Researcher: A methionine lies amid the helical site on our target, the Phage XkdN-like protein from Bacillota, with greasy side chains around it and acidic ones further along.

The target sequence: MAKQATLADIIAKRKQGKMDKLQVKSYYSETLDMGIEIRKIPLGQYMDIVENLEEENSINGMNKLIYECCPLFREDAKEAMEVYEVAEPTDLPSAVLEDQLNEMKDIVEIINSFYGIDKIDSEIKN

The starting minibinder, 74 residues long: MKGLAGVRPLRKNQTKEEVREFLEFLFFLLSLAAYIKIRRAEEAGIDVEELIKRAEELSKEFKKEEEEILEEVN

A model of the two together, with the target as the first chain:
């Protein structure tokens, strides 16, 4: 039995298509009890951040990636740095997420999905 | 090791399985980092032998530290 279309249905479908074009995704954080918007950054910027994981603390590298992709941590960063007592704005993600490793991992997995990287892990040899 | 230094302080209040999953994901990211570095060096005409050797050494060090970290979770 087919449902009759409503104007609301048509508008919702168009909004979803616009969100897909913007390459924007959302993650619900249980720590914050809110959704976090995640945006795709240019591939070159992504690769630059990931390439430097070996030379930095790996947590710092993940924090930087999350910081660059999640406007929440970039907006009003100066004020947030004082509240969360961090020295660098790229330290905000782990501080705001209360060091929940599973949430940081989930967010970076979503970021990776913008580039189809989940399918590359079988090709990377230890 | 430098790459895992931040994980030891952050493992508090995490289950052993959560830490294991995080470390496996981090190993994937570090492997990707090495792959990107090697590919960029190849494109620049730079000899990659030392980069490959270093990536292999880092992989072994990671697995050793991963075991140590997981034994400390309890």
């Amino acid at each position: 039995m087919a449902k009759q279309a409503t104007l609301a249905d048509i508008i919702a479908k168009r909004k979803q298509g616009k969100m897909d074009k913007l390459q924007v995704k959302s993650y619900y954080s249980e720590t914050l009890d809110m959704g976090i918007e995640i945006r795709k950054i240019p591939l070159g910027q992504y690769m630059d951040i990931v390439e430097n994981l070996e030379e930095e603390n790996s947590i710092n590298g993940m924090n930087k990636l999350i910081y660059e992709c999640c406007p929440l941590f970039r907006e009003d960063a100066k004020e947030a740095m004082e509240v969360y007592e961090v020295a660098e704005p790229t330290d905000l993600p782990s501080a705001v997420l209360e060091d929940q490793l599973n949430e940081m991992k989930d967010i970076v997995e979503i970021i990776n999905s913008f580039y189809g990287i989940d399918k590359i892990d079988s090709e990377i040899k230890n | 090791m430098k790459g895992l230094a931040g994980v030891r302080p952050l493992r508090k209040n995490q289950t052993k399985e959560e830490v294991r999953e995080f470390l496996e994901f981090l190993f994937f990211l570090l492997s990707l980092a090495a792959y990107i570095k090697i590919r960029r060096a190849e494109e620049a005409g730079i000899d990659v032998e030392e980069l490959i050797k270093r990536a292999e050494e880092l992989s072994k060090e990671f697995k050793k530290e991963e075991e140590e970290i997981l034994e400390e979770v309890n």

Modeller: That is target M62, and the binder's second helix lies across it. Every structure and outcome here is computed, and none is measured. Swaps are always in the binder, and each mutant is compared with the baseline, the best design so far.

Researcher: Binder Q14 hydrogen-bonds to target D99's backbone and touches L101, while binder K37 forms salt bridges with target E54 and E55. Which way does predicted binding move with Q14H+K37E?

Modeller: Downward. H14 bonds to the target backbone at D99 and L101, but E37 sits near target E51 and E54. Charge repulsion is the likelier cause, though the swaps are not separated.

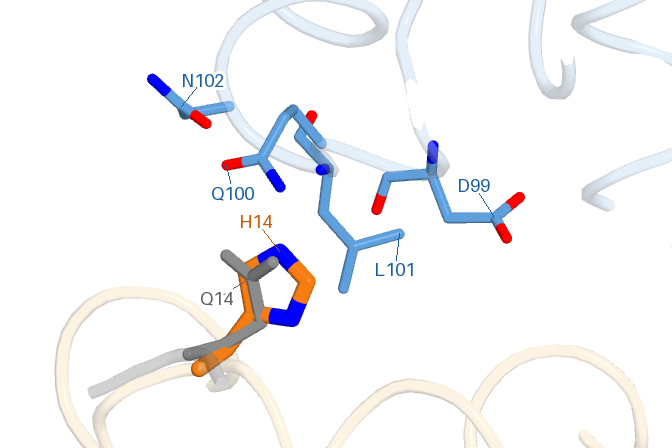
Q14H beside target D99, Q100, L101 and N102, with the old side chain gray, the new one orange and target residues blue. Each close-up shows one of several predicted models, with close polar atoms joined by dashes; only those that persist from model to model count as bonds in the text.

Researcher: Binder L29 rests on target L53, M62 and V108, and binder L32 on target V50 and I117. Is L29E+L32D predicted to impair binding?

Modeller: Yes, severely, and the binder cannot be placed reliably. Burying carboxylates against hydrophobic side chains probably costs too much lost hydration.

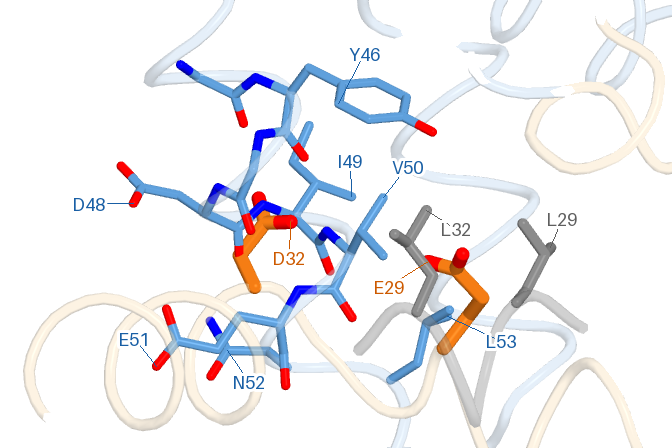
L29E+L32D laid onto the earlier pose, along target Q45 to L53.

Researcher: Binder R40 touches target M47 and pairs with D48 and E51; binder L58 leans on target E54. Is R40Y+L58Y modelled as stronger or weaker?

Modeller: Weaker. Y40 touches target E51, and Y58 only grazes E54. The lost salt bridges may explain it.

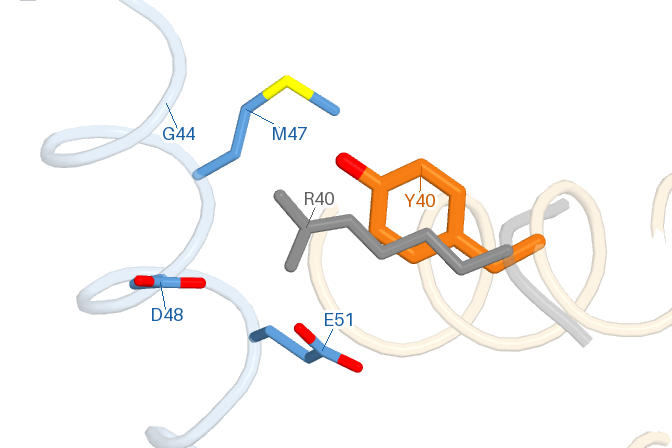
R40Y near target G44, M47, D48 and E51.

Researcher: Binder A33 sits against target V50 and E51, near binder K37 and its acidic partners. What happens to predicted binding with A33L+K37R?

Modeller: It likely falls steeply, with no dependable pose. Arginine keeps the charge, so I suspect crowding by leucine, but either swap could contribute.

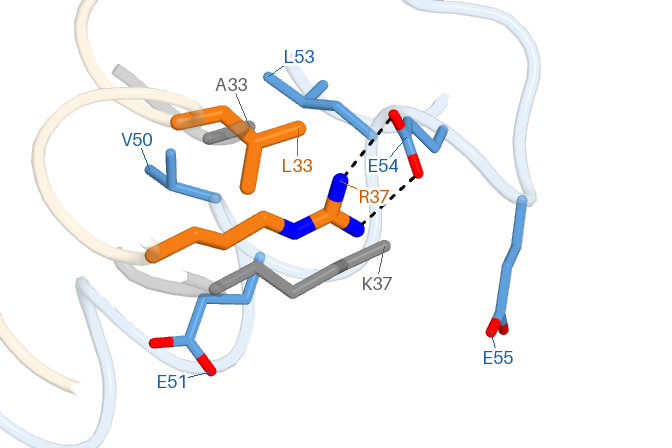
A33L+K37R with target V50, E51, L53, E54 and E55.

Researcher: Where does L32I, at the leucine touching target V50 and I117, take predicted binding?

Modeller: Nowhere; it stays about flat. Isoleucine keeps those partners, suggesting that a similarly sized hydrophobe suffices.

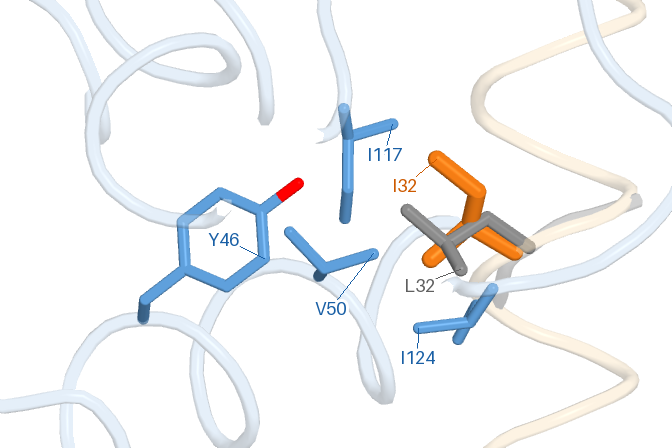
L32I among target Y46, V50, I117 and I124.

Researcher: Binder F27 brushes target N126, and A33 meets target V50 and E51. Does F27M+A33M hurt modelled binding?

Modeller: Yes. M27 has no lasting contact. M33 additionally reaches target L53 and E54, but binder L29 loses L53 and binder L58 loses E54. Bulk at 33 may displace its neighbours.

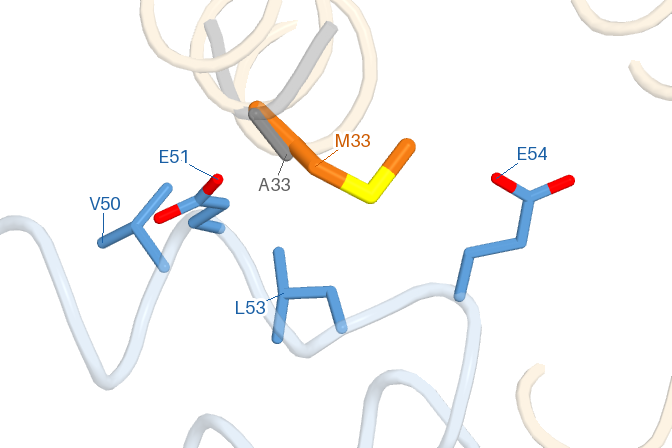
A33M against target V50, E51, L53 and E54.

Researcher: Binder F28 lies on target I117. Stronger or weaker predicted binding for F28N?

Modeller: Stronger, and this mutant becomes the baseline. N28 makes no stable contact, but binder Y35 now meets target I117 and hydrogen-bonds to D121. Although some contacts elsewhere fade, removing the ring may let the helix settle better.

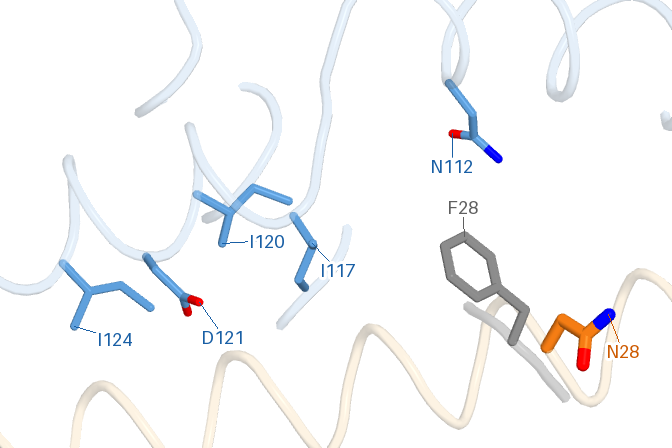
F28N with target N112, I117, I120, D121 and I124.

Researcher: Binder E21 skims target K105, and binder E61 has no regular partner. What is expected from E21R+E61D?

Modeller: Binding likely stays put. R21 also just skims target K105 and D61 stays free, so both seem peripheral.

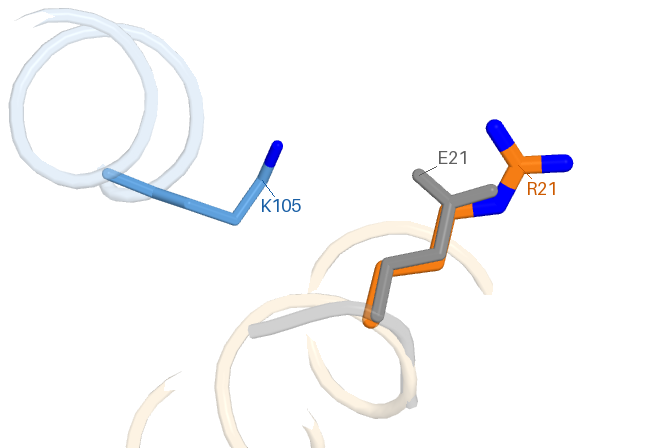
E21R near target K105.

Researcher: Binder Y35 touches target I117 and bonds to D121. Which direction does computed binding take with Y35E?

Modeller: Downward. E35 loses both, and binder R39 loses its salt bridge to target D121. Glutamate presumably covers the isoleucine poorly and repels the aspartate.

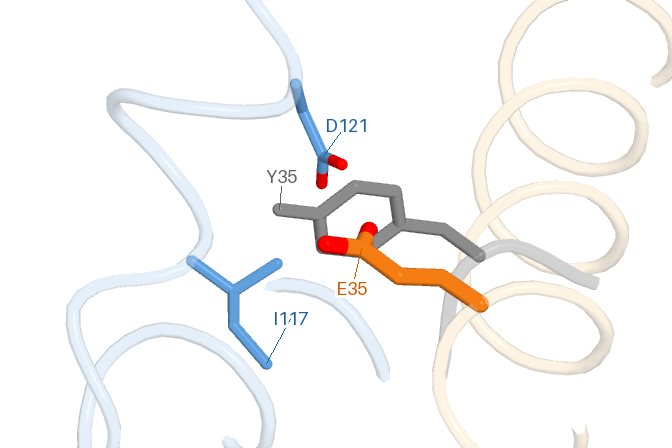
Y35E beside target I117 and D121.

Researcher: Binder L30 contacts target L53, and binder I36 contacts target M47, V50, E51 and I120. Does L30R+I36Q impair predicted binding?

Modeller: Yes, greatly, and the pose shifts. R30 hydrogen-bonds to target S58 and the backbone of L53 and E54, while Q36 keeps only M47. The new bonds apparently cannot repay the lost hydrophobic packing.

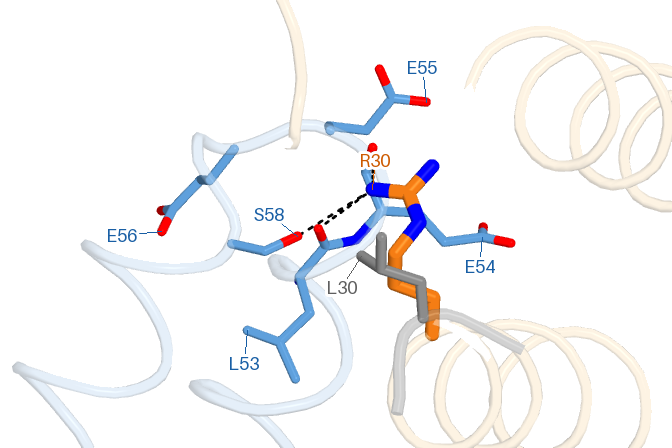
L30R with target L53, E54, E55, E56 and S58.

Researcher: Binder K37 now leans on target E51, while R40 pairs with target D48 and E51 and touches M47 and I124. Is K37H+R40K predicted stronger or weaker?

Modeller: Much weaker. H37 bonds to target E54. K40 keeps the salt bridges but loses M47 and I124, and binder Y35 loses its partners. Arginine's reach may matter, as may the full charge at 37.

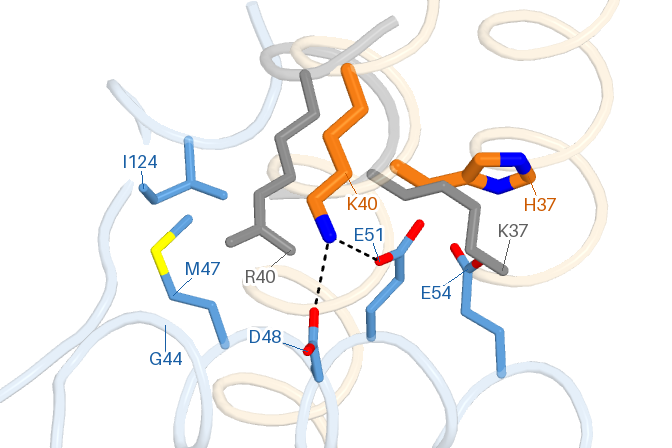
K37H+R40K amid target G44, M47, D48, E51, E54 and I124.

Researcher: Binder G3 is barely in reach of target E56, and binder F25 covers target M62, K105, V108 and E109. What happens to modelled binding with G3L+F25L?

Modeller: It likely holds level. L3 grazes target S58, and L25 retains K105 and V108, which may be enough.

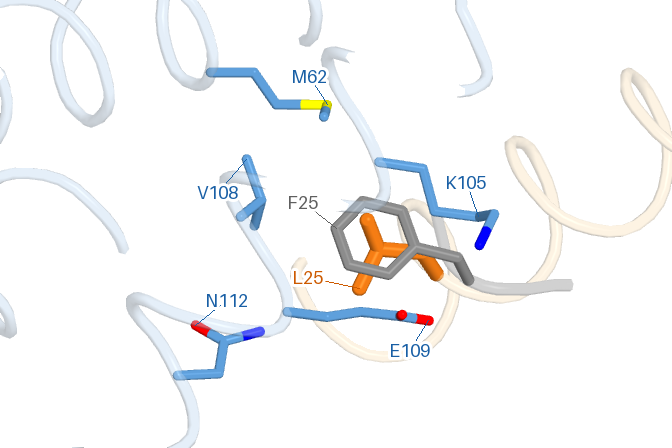
F25L with target M62, K105, V108, E109 and N112.

Researcher: Binder E43 rests on target I124 and K125, while E61 has no partner. Which way does E43I+E61I send predicted binding?

Modeller: Downward. Neither isoleucine holds a contact, and binder R39's salt bridge to target D121 goes. The helix end may loosen, but which swap is responsible is unclear.

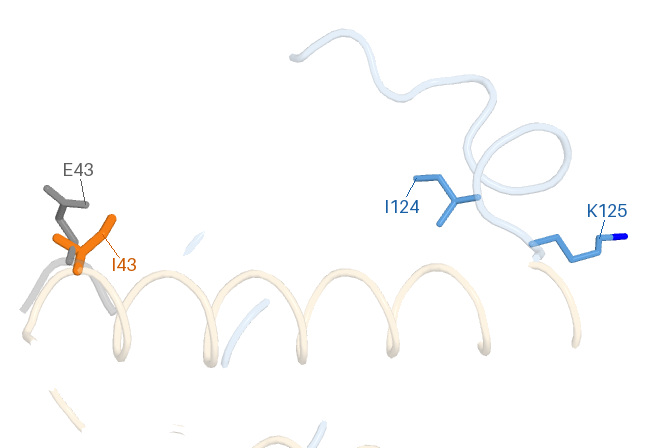
E43I near target I124 and K125.

Researcher: Binder R11 hardly touches target L101. Is R11K expected to harm binding?

Modeller: No, it is left about intact. K11 makes no lasting contact, so the position probably contributes little. Binder R39's salt bridge goes here too, so it seems dispensable.

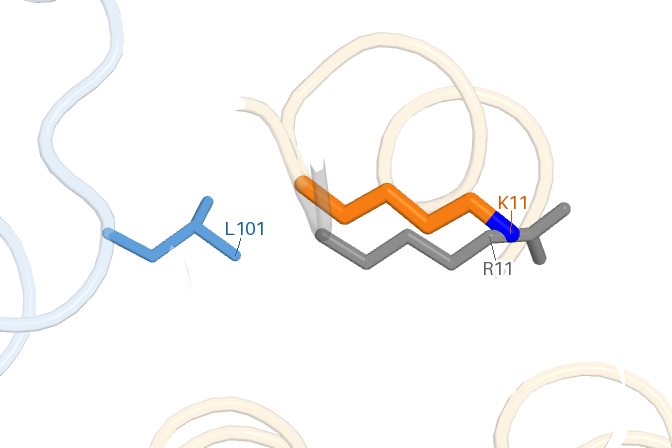
R11K near target L101.

Researcher: Binder F22 nestles against target I59, M62, L101 and K105. Is F22L computed to bind more strongly or more weakly?

Modeller: Far more weakly. L22 loses target I59 and M62, the pose moves, and binder Y35 leaves target I117. Leucine seems too small to span this patch.

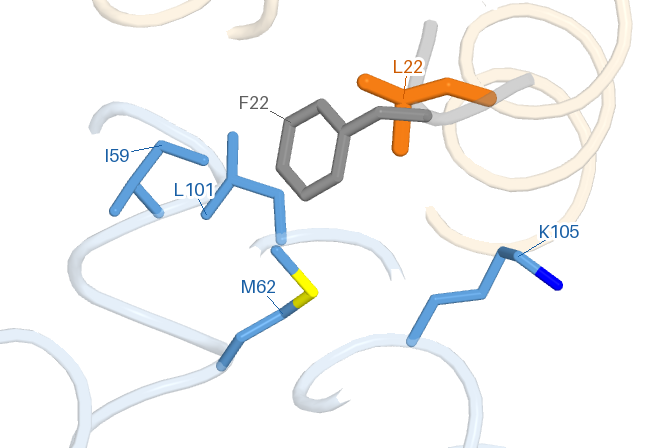
F22L among target I59, M62, L101 and K105.

Researcher: Binder L10 touches target I59, D99 and L101, and Q14 now only skirts the target from D99 to N102. What becomes of predicted binding with L10M+Q14N?

Modeller: It likely goes up, making this mutant the baseline, with F28N retained. M10 keeps leucine's partners, N14 bonds to the target backbone at D99 and L101, and binder N13 bonds to target E98's backbone. A closer fit to this loop is plausible, though neither swap earns the credit alone.

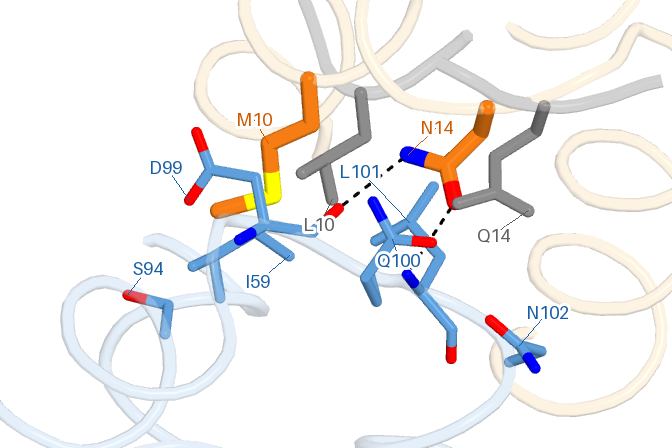
L10M+Q14N with target I59, S94, D99, Q100, L101 and N102.

Researcher: Binder E18 brushes target N102, and N28 has no stable partner. Where does modelled binding go with E18D+N28R?

Modeller: It stays roughly flat. D18 settles on target N102 and R28 grazes E109. Both positions seem to tolerate different polar residues.

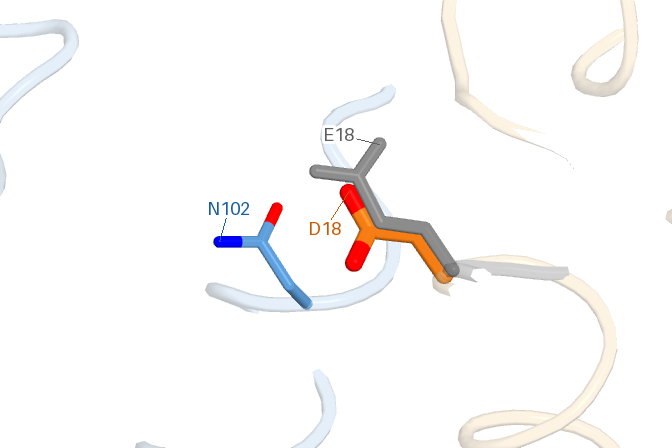
E18D beside target N102.

Researcher: Binder E43 still rests on target I124 and K125. Does E43I alone impair predicted binding?

Modeller: No, it is about unchanged, and I43 keeps those partners. That casts suspicion on E61I in the earlier pair, although the baseline has since changed.

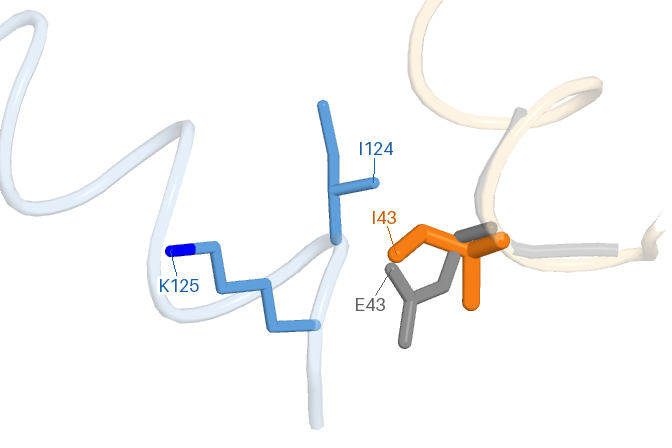
E43I alone, against target I124 and K125.

Researcher: Which design is best overall?

Modeller: The one with L10M+Q14N+F28N, predicted to bind far better than the start, with a confidently modelled interface.

Its sequence: MKGLAGVRPMRKNNTKEEVREFLEFLFNLLSLAAYIKIRRAEEAGIDVEELIKRAEELSKEFKKEEEEILEEVN

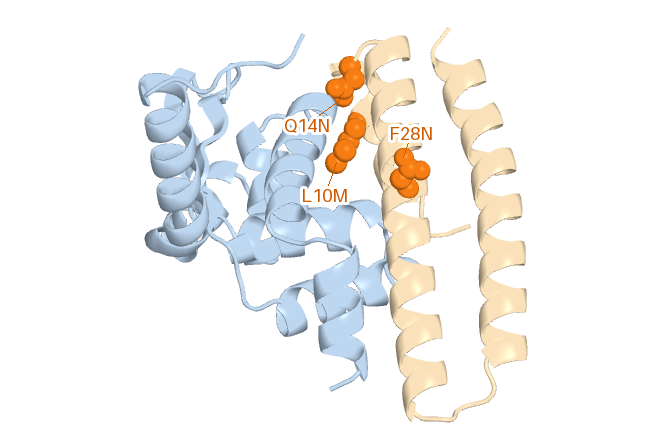
The whole final complex, target pale blue and binder pale orange, with side chains that differ from the start as orange spheres.

Researcher: What does this target want from a binder?

Modeller: The predictions favor a hydrophobic stripe with polar flanks. The clearest single-swap evidence supports binder F22 on target I59, M62 and L101, Y35 on target I117 and D121, and asparagine over phenylalanine at 28. Paired swaps suggest keeping binder 29, 30, 32 and 36 hydrophobic along target M47, V50 and L53, and 33 small. They also favor binder K37 and R40 facing the target's acidic stretch from D48 to E55, and M10 with N14 at the loop around target D99.

Binder 11, 18, 21 and 25 appear more forgiving. The predictions argue against charged or polar residues in the stripe, bulk at 33, acids at 35 or 37, and shrinking F22 to leucine.